# Substitutions in an antibody against PhoP

The starting design is an antibody Fv that rests against the helices and neighbouring loops of its target, the Mucilaginibacter response regulator PhoP. All outcomes here are predictions drawn from computed models of the complex, and nothing has been measured.

Target: MKTALIIEDDKDTLDILGYIVNDIGLKNVNSRTILTTHEIYELSPHIILLDHFLNMKLGDNLCLKIKSDPAIKHIPVIMLSTHLNIEVIAKKSLADTYLAKPFDIGDLTGLINTFII

Starting design: VH: QVQLVQSGGGVVQPRRSLRLSCAASGFTISSYSMHWVRQAPGKGLEWVAVIYSGNGNKYYADSVKGRFTVSRDNSKNTLYLQMNSLRAEDTSVYYCARLPTLKVGPKPPKKQSDTWGQGTLVTVSS VL: QPVLTQPPSASGSPGQRVTISCSGSSSNFRPLGVNWYQQLPGTAPKLLIYSNNQRASGVPDRFSGSKSGTSASLAISGLQSEDEAVYYCAAEILKGLITLVFGGGTKLTVL

Binder residues are marked VH or VL and numbered sequentially along each chain; unmarked residues are the target's. CDR-H3 follows the target loop from P102 to D104, with VH V104 hydrogen-bonded to F103 backbone to backbone. CDR-H2 meets G106, while CDR-L3 lies against Y19, I20, D23 and I105.

## VH L102Y + VL K95G

Q: VH L102 rests on I105, and VL K95 has no lasting contact. Does predicted binding get worse or better with this mutant?

A: Better, most likely, and it becomes the running best. VH Y102 reaches I16 as well as I105, and the backbone of VL G95 hydrogen-bonds to D23. The larger ring probably covers more hydrophobic surface, though either substitution could be responsible.

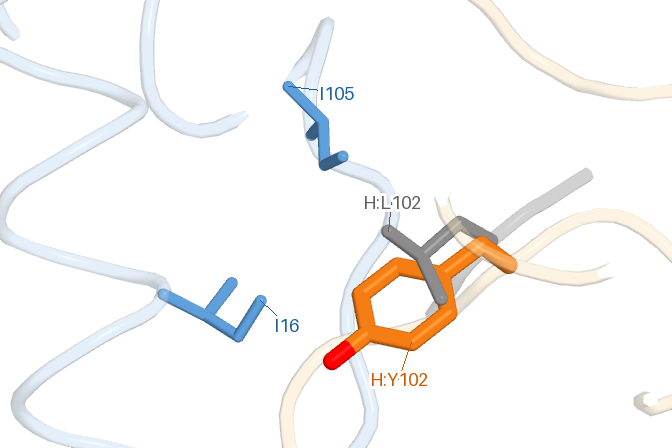
VH L102Y with target I16 and I105, showing the old side chain in gray, the new in orange and target residues in blue. Each close-up shows one of several predicted models, with close polar atoms joined by dashes; the text counts only contacts that most of the models share.

## VH Y52K + VL G96D

Q: VH Y52 lies against D104 and G106; the VL G96 backbone bonds to D23. Which is predicted to bind more tightly, this mutant or the running best?

A: The running best. VH K52 finds no partner, VL D96 only grazes D23, and hydrogen bonds from VH S33 to D104 and VH Y59 to T109 disappear. Placing one aspartate beside another may be unfavourable.

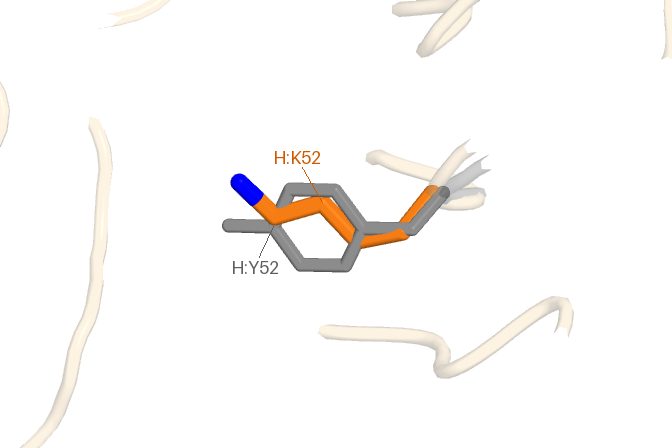
VH Y52K, with the old binder overlaid on the new pose and no target residue near enough to draw.

## VH Y59E + VL L94I

Q: VH Y59 touches G106 and bonds to T109; VL L94 touches D23. Would these substitutions be an upgrade?

A: No, the prediction is more of a wash. VH E59 loses contact, but VH N57 picks up a bond to T109. VL I94 meets Y19 and I105, while VL G95 releases D23. Gains and losses plausibly cancel.

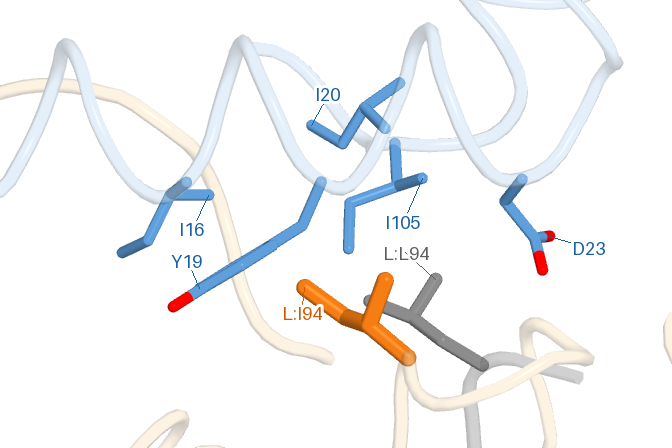
VL L94I with target I16, Y19, I20, D23 and I105.

## VL G95K + VL G96S

Q: Both glycines hydrogen-bond to D23 through their backbones. How should this mutant rank against the running best?

A: Level with it, by prediction. VL K95 merely brushes D23, but VL S96 keeps its backbone bond and VL L94 gains Y19. A backbone bond need not depend on the side chain, which may be why serine is tolerated.

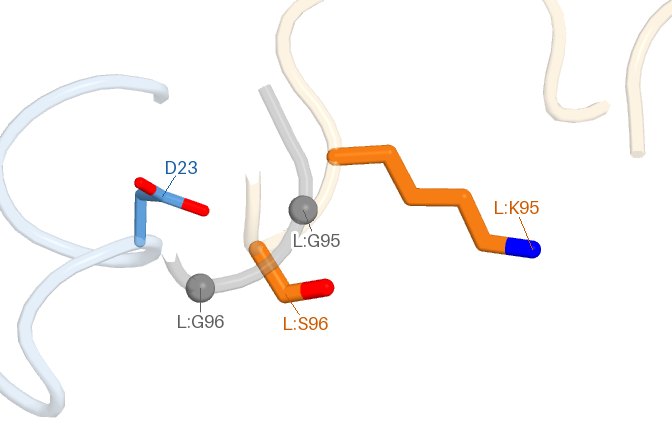
VL G96S and VL G95K with target D23.

## VH Y59L + VL I98Q

Q: VH Y59 contacts G106 and T109, and VL I98 rests on I105. What happens to affinity?

A: No discernible effect is predicted. VH L59 falls out of contact, while VL Q98 stays on I105 and hydrogen-bonds to D23 and T109. The amide may make up for the lost tyrosine, or that tyrosine may matter little.

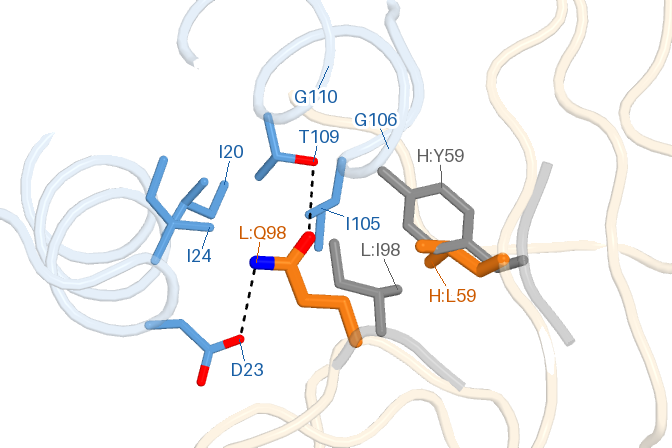
VL I98Q and VH Y59L with target residues including D23, I105 and T109.

## VH K103Y + VH P106L

Q: VH K103 lies along P102 and F103 and forms a salt bridge with D104; VH P106 rests on T82. Does this pair improve or worsen binding?

A: It worsens predicted binding greatly. VH Y103 touches F103 and D104 without the charge pairing, VH L106 hardly reaches T82, and VH T101 loses its bond to D104. Removing proline may also loosen the loop.

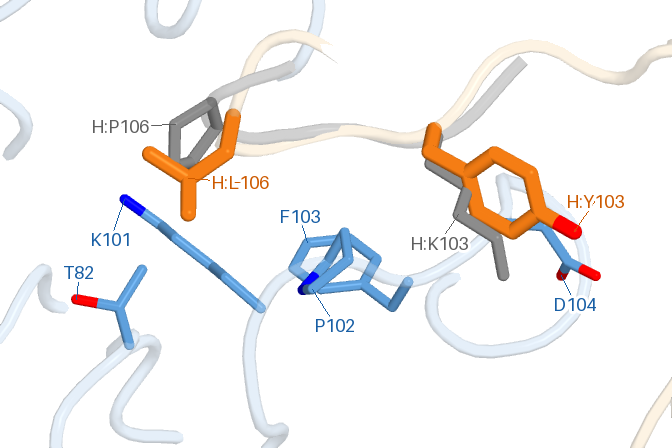
VH K103Y and VH P106L with target T82 and K101 through D104.

## VH N57I + VH G105Y + VL L94K

Q: VH N57 touches G110, VH G105 skims K101 and P102, and VL L94 touches D23. Does binding get worse or better?

A: Far worse, most likely. The model finds no reliable placement for the binder, so contacts cannot explain the result. A bulky ring replacing glycine in CDR-H3 is one suspect.

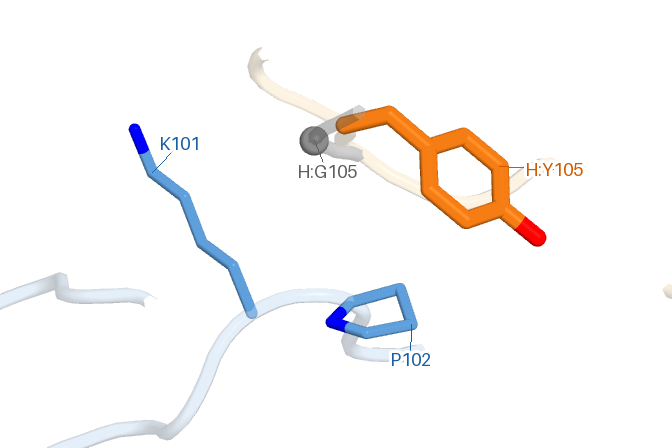
VH G105Y with target K101 and P102.

## VH N57Y + VH Y59N + VH K103N

Q: VH N57 meets G110, VH Y59 meets G106 and T109, and VH K103 spans P102 to D104. Which binds more tightly, mutant or running best?

A: The running best, in the models. VH Y57 makes only glancing contacts, VH N59 none that last, and VH N103 keeps just F103. VH N55 gains a bond to G110, but CDR-L3 loosens from D23. Since other mutants tolerate losing VH Y59, the lysine is a likelier cause.

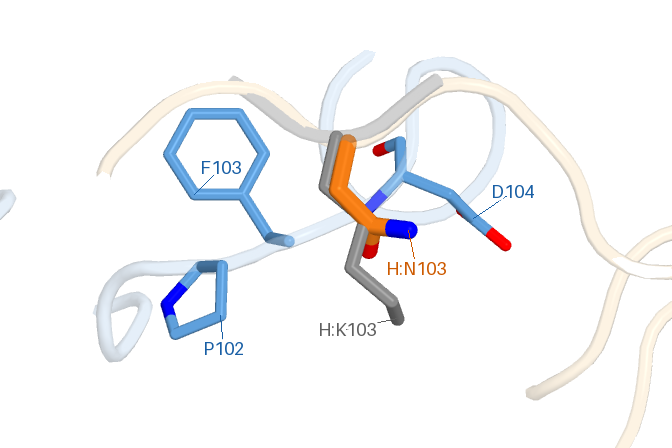
VH K103N with target P102, F103 and D104.

## VH Y52P + VL G95A

Q: VH Y52 lies against D104 and G106, and VL G95 bonds to D23. Would swapping both be an upgrade?

A: No, a predicted wash. VH P52 leaves the target, VL A95 only brushes D23, and VL L94 gains Y19. The tyrosine appears dispensable, so the earlier drop with VH Y52K + VL G96D may reflect the charges introduced.

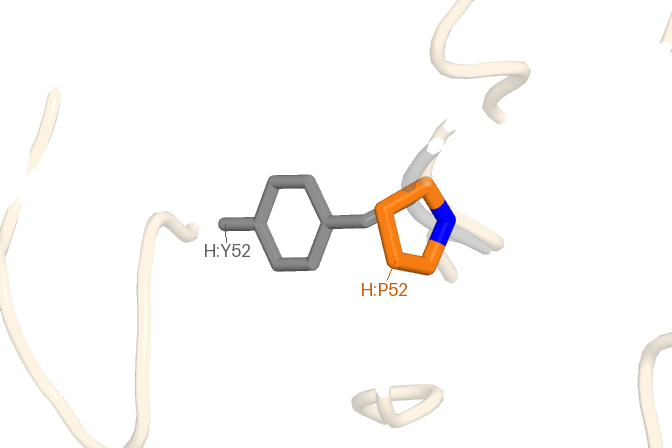
VH Y52P, with the old binder overlaid on the new pose and no target residue within drawing range.

## VH K103L + VH V104W

Q: VH K103 pairs with D104, while VH V104 rests on F103 and bonds to its backbone. Where should this mutant rank?

A: Far below the running best in predicted binding. No trustworthy pose emerges, so any reason is a guess: tryptophan may be too large for the valine's place, and leucine lacks the lysine's reach and charge.

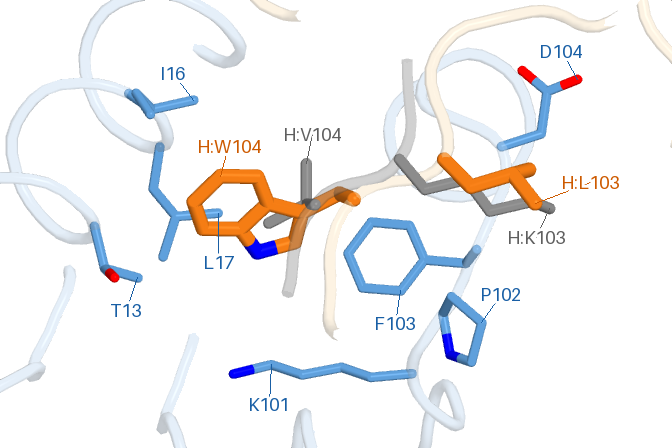
VH V104W and VH K103L with target residues including I16, L17, F103 and D104.

## VH S53A + VH N57D

Q: VH S53 skims D104 and D107, and VH N57 touches G110. What is the effect on affinity?

A: None is discernible in the prediction. VH A53 still skims D107, and VH D57 keeps G110 while bonding to T109. That gain is perhaps offset as VL L94 and VL G96 let go of D23.

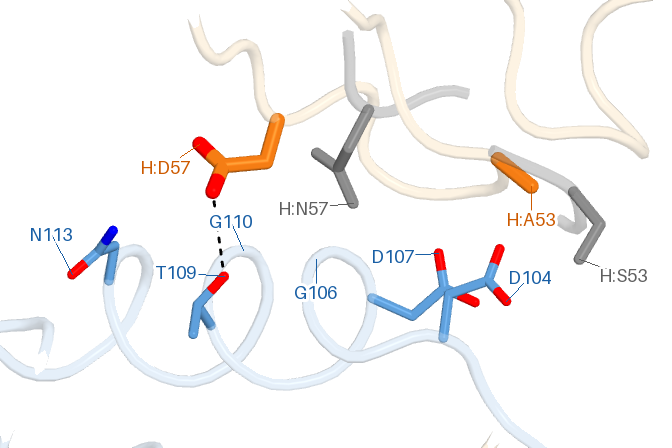
VH N57D and VH S53A with target residues including D107, T109 and G110.

## VH G105A + VL L97V

Q: VH G105 lightly touches K101 and P102, as VL L97 does D23. Do these substitutions improve or worsen binding?

A: They are predicted to worsen it. VH A105 settles against P102, VL V97 still grazes D23, and VH Y59 leaves G106. The contacts explain little; CDR-H3 may need a backbone shape that glycine adopts most easily.

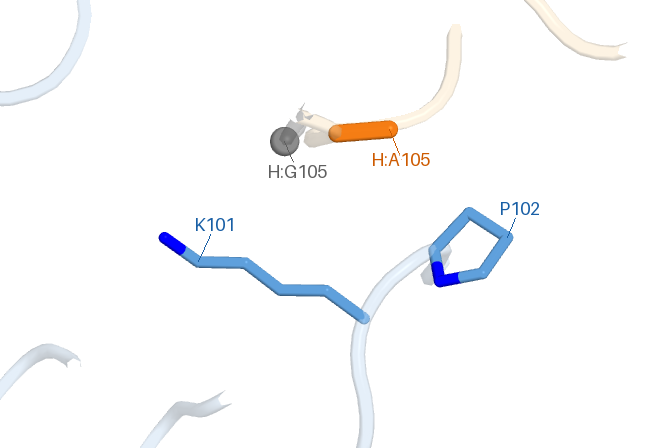
VH G105A with target K101 and P102.

## VL L32N + VL L94M + VL G95L

Q: VL L32 rests on I105, while VL L94 and VL G95 both engage D23. Is binding worse or better with this mutant?

A: Worse, most likely. VL M94 touches Y19 and D23, but VL L95 loses the backbone bond and VL N32 loses I105. Other mutants give up that bond harmlessly, which points tentatively to the missing hydrophobic contact.

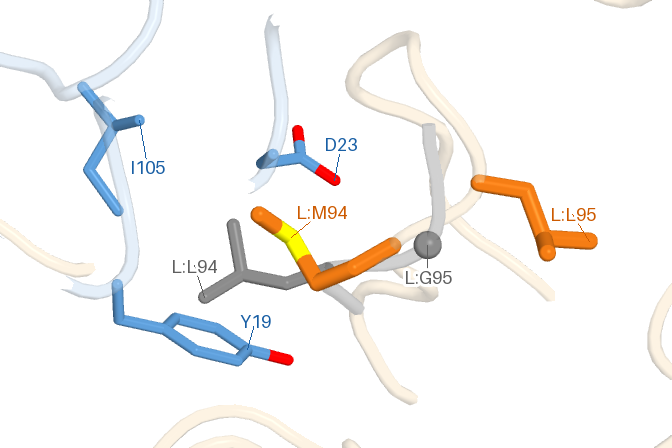
VL L94M and VL G95L with target Y19, D23 and I105.

## VH N55E + VH N57T

Q: VH N55 has no regular partner, and VH N57 touches G110. Does the mutant or the running best bind more tightly?

A: The mutant, by prediction, so both substitutions are carried forward. VH T57 keeps G110 and hydrogen-bonds to the G106 backbone, although VH Y59 leaves G106. VH E55 just brushes L111. Target glycines leave the helix backbone accessible, which plausibly suits a short side chain with a hydroxyl.

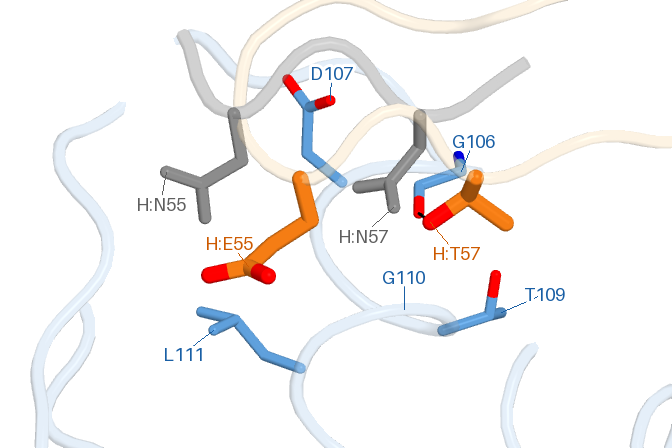
VH N57T and VH N55E with target G106, D107, T109, G110 and L111.

## VH G54S + VL P31I + VL E92I

Q: None of these three positions holds a lasting contact with the target. Would changing them be an upgrade?

A: Yes, a large predicted upgrade, and the new running best. VH S54 lies against D107 and bonds to it through the backbone. VL I92 grazes I105, and VL I31 stays out of contact. Nearby, VL R30 gains salt bridges to D12 and D15, and VL L32 meets I16.

Removing proline may let CDR-L1 shift, and removing glutamate may suit an acidic target, but neither is tested alone. The gain comes even though VH S33, VH T101 and VH K103 lose their polar links to D104.

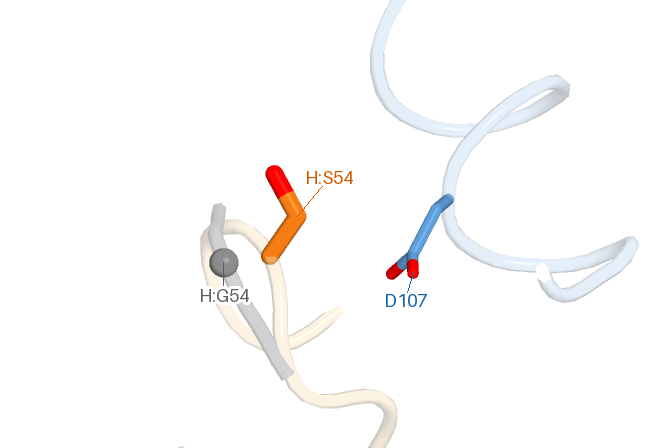
VH G54S with target D107.

## VH S33W + VL R30K

Q: VH S33 skims D104, while VL R30 bridges D12 and D15 and rests on Y19. How should this mutant rank?

A: Far below the running best, the models suggest. VL K30 keeps Y19 but loses the salt bridges, perhaps lacking arginine's broad guanidinium group. VH W33 reaches I105, yet VH S53 and VH S54 detach from D107, possibly displaced by its bulk.

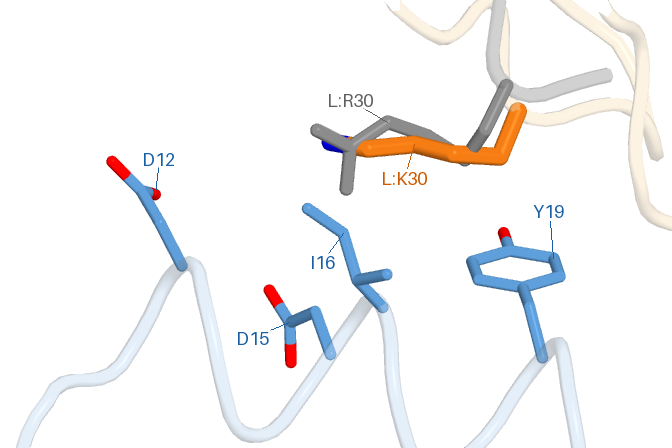
VL R30K with target D12, D15, I16 and Y19.

## VL G95K + VL I98V

Q: VL G95 bonds to D23, and VL I98 touches D23 and I105. How does affinity respond?

A: Predicted affinity decreases. VL K95 loses contact and VL V98 keeps only I105; VL L94 also leaves I20, and the VL R30 salt bridges break. VL G95K was tolerated in an earlier mutant, so the shorter valine or the changed surroundings may be responsible.

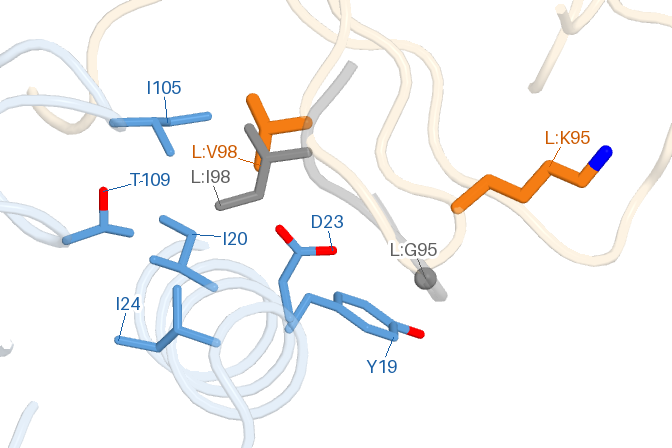
VL I98V and VL G95K with target residues including I20, D23 and I105.

## The resulting design

The best design overall carries VH G54S + VH N55E + VH N57T + VH L102Y + VL P31I + VL E92I + VL K95G. Its interface is confidently modelled, and its predicted binding is far better than that of the starting design.

Final design: VH: QVQLVQSGGGVVQPRRSLRLSCAASGFTISSYSMHWVRQAPGKGLEWVAVIYSSEGTKYYADSVKGRFTVSRDNSKNTLYLQMNSLRAEDTSVYYCARLPTYKVGPKPPKKQSDTWGQGTLVTVSS VL: QPVLTQPPSASGSPGQRVTISCSGSSSNFRILGVNWYQQLPGTAPKLLIYSNNQRASGVPDRFSGSKSGTSASLAISGLQSEDEAVYYCAAIILGGLITLVFGGGTKLTVL

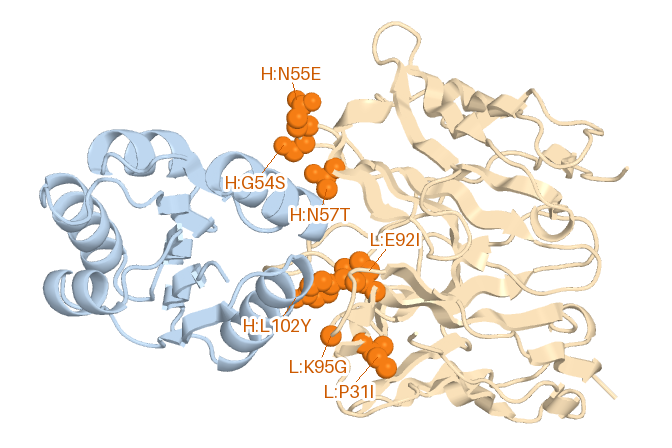
The final complex, with the target pale blue, the binder pale orange and side chains that differ from the start as orange spheres.

## What the target wants

The predictions favor hydrophobic cover for I16, Y19, I20 and I105, supplied by VH Y102, VL L32, VL L94 and VL I98. Around that patch, they favor arginine at VL 30 for D12 and D15, glycines at VL 95 and VL 96 offering backbone bonds to D23, and small hydroxyl-bearing residues at VH 53, VH 54 and VH 57 for D107 and G106.

Along the target's P102 to D104 loop, they favor keeping VH K103, VH V104, VH G105 and VH P106. Every mutant altering that stretch fares worse, although the lysine's salt bridge itself appears dispensable. VH Y52 and VH Y59 are more negotiable.

They argue against added bulk at VH 33 or in that CDR-H3 stretch, an acid at VL 96 beside D23, and a polar residue at VL 32. Because substitutions always come in groups, these preferences remain inferences.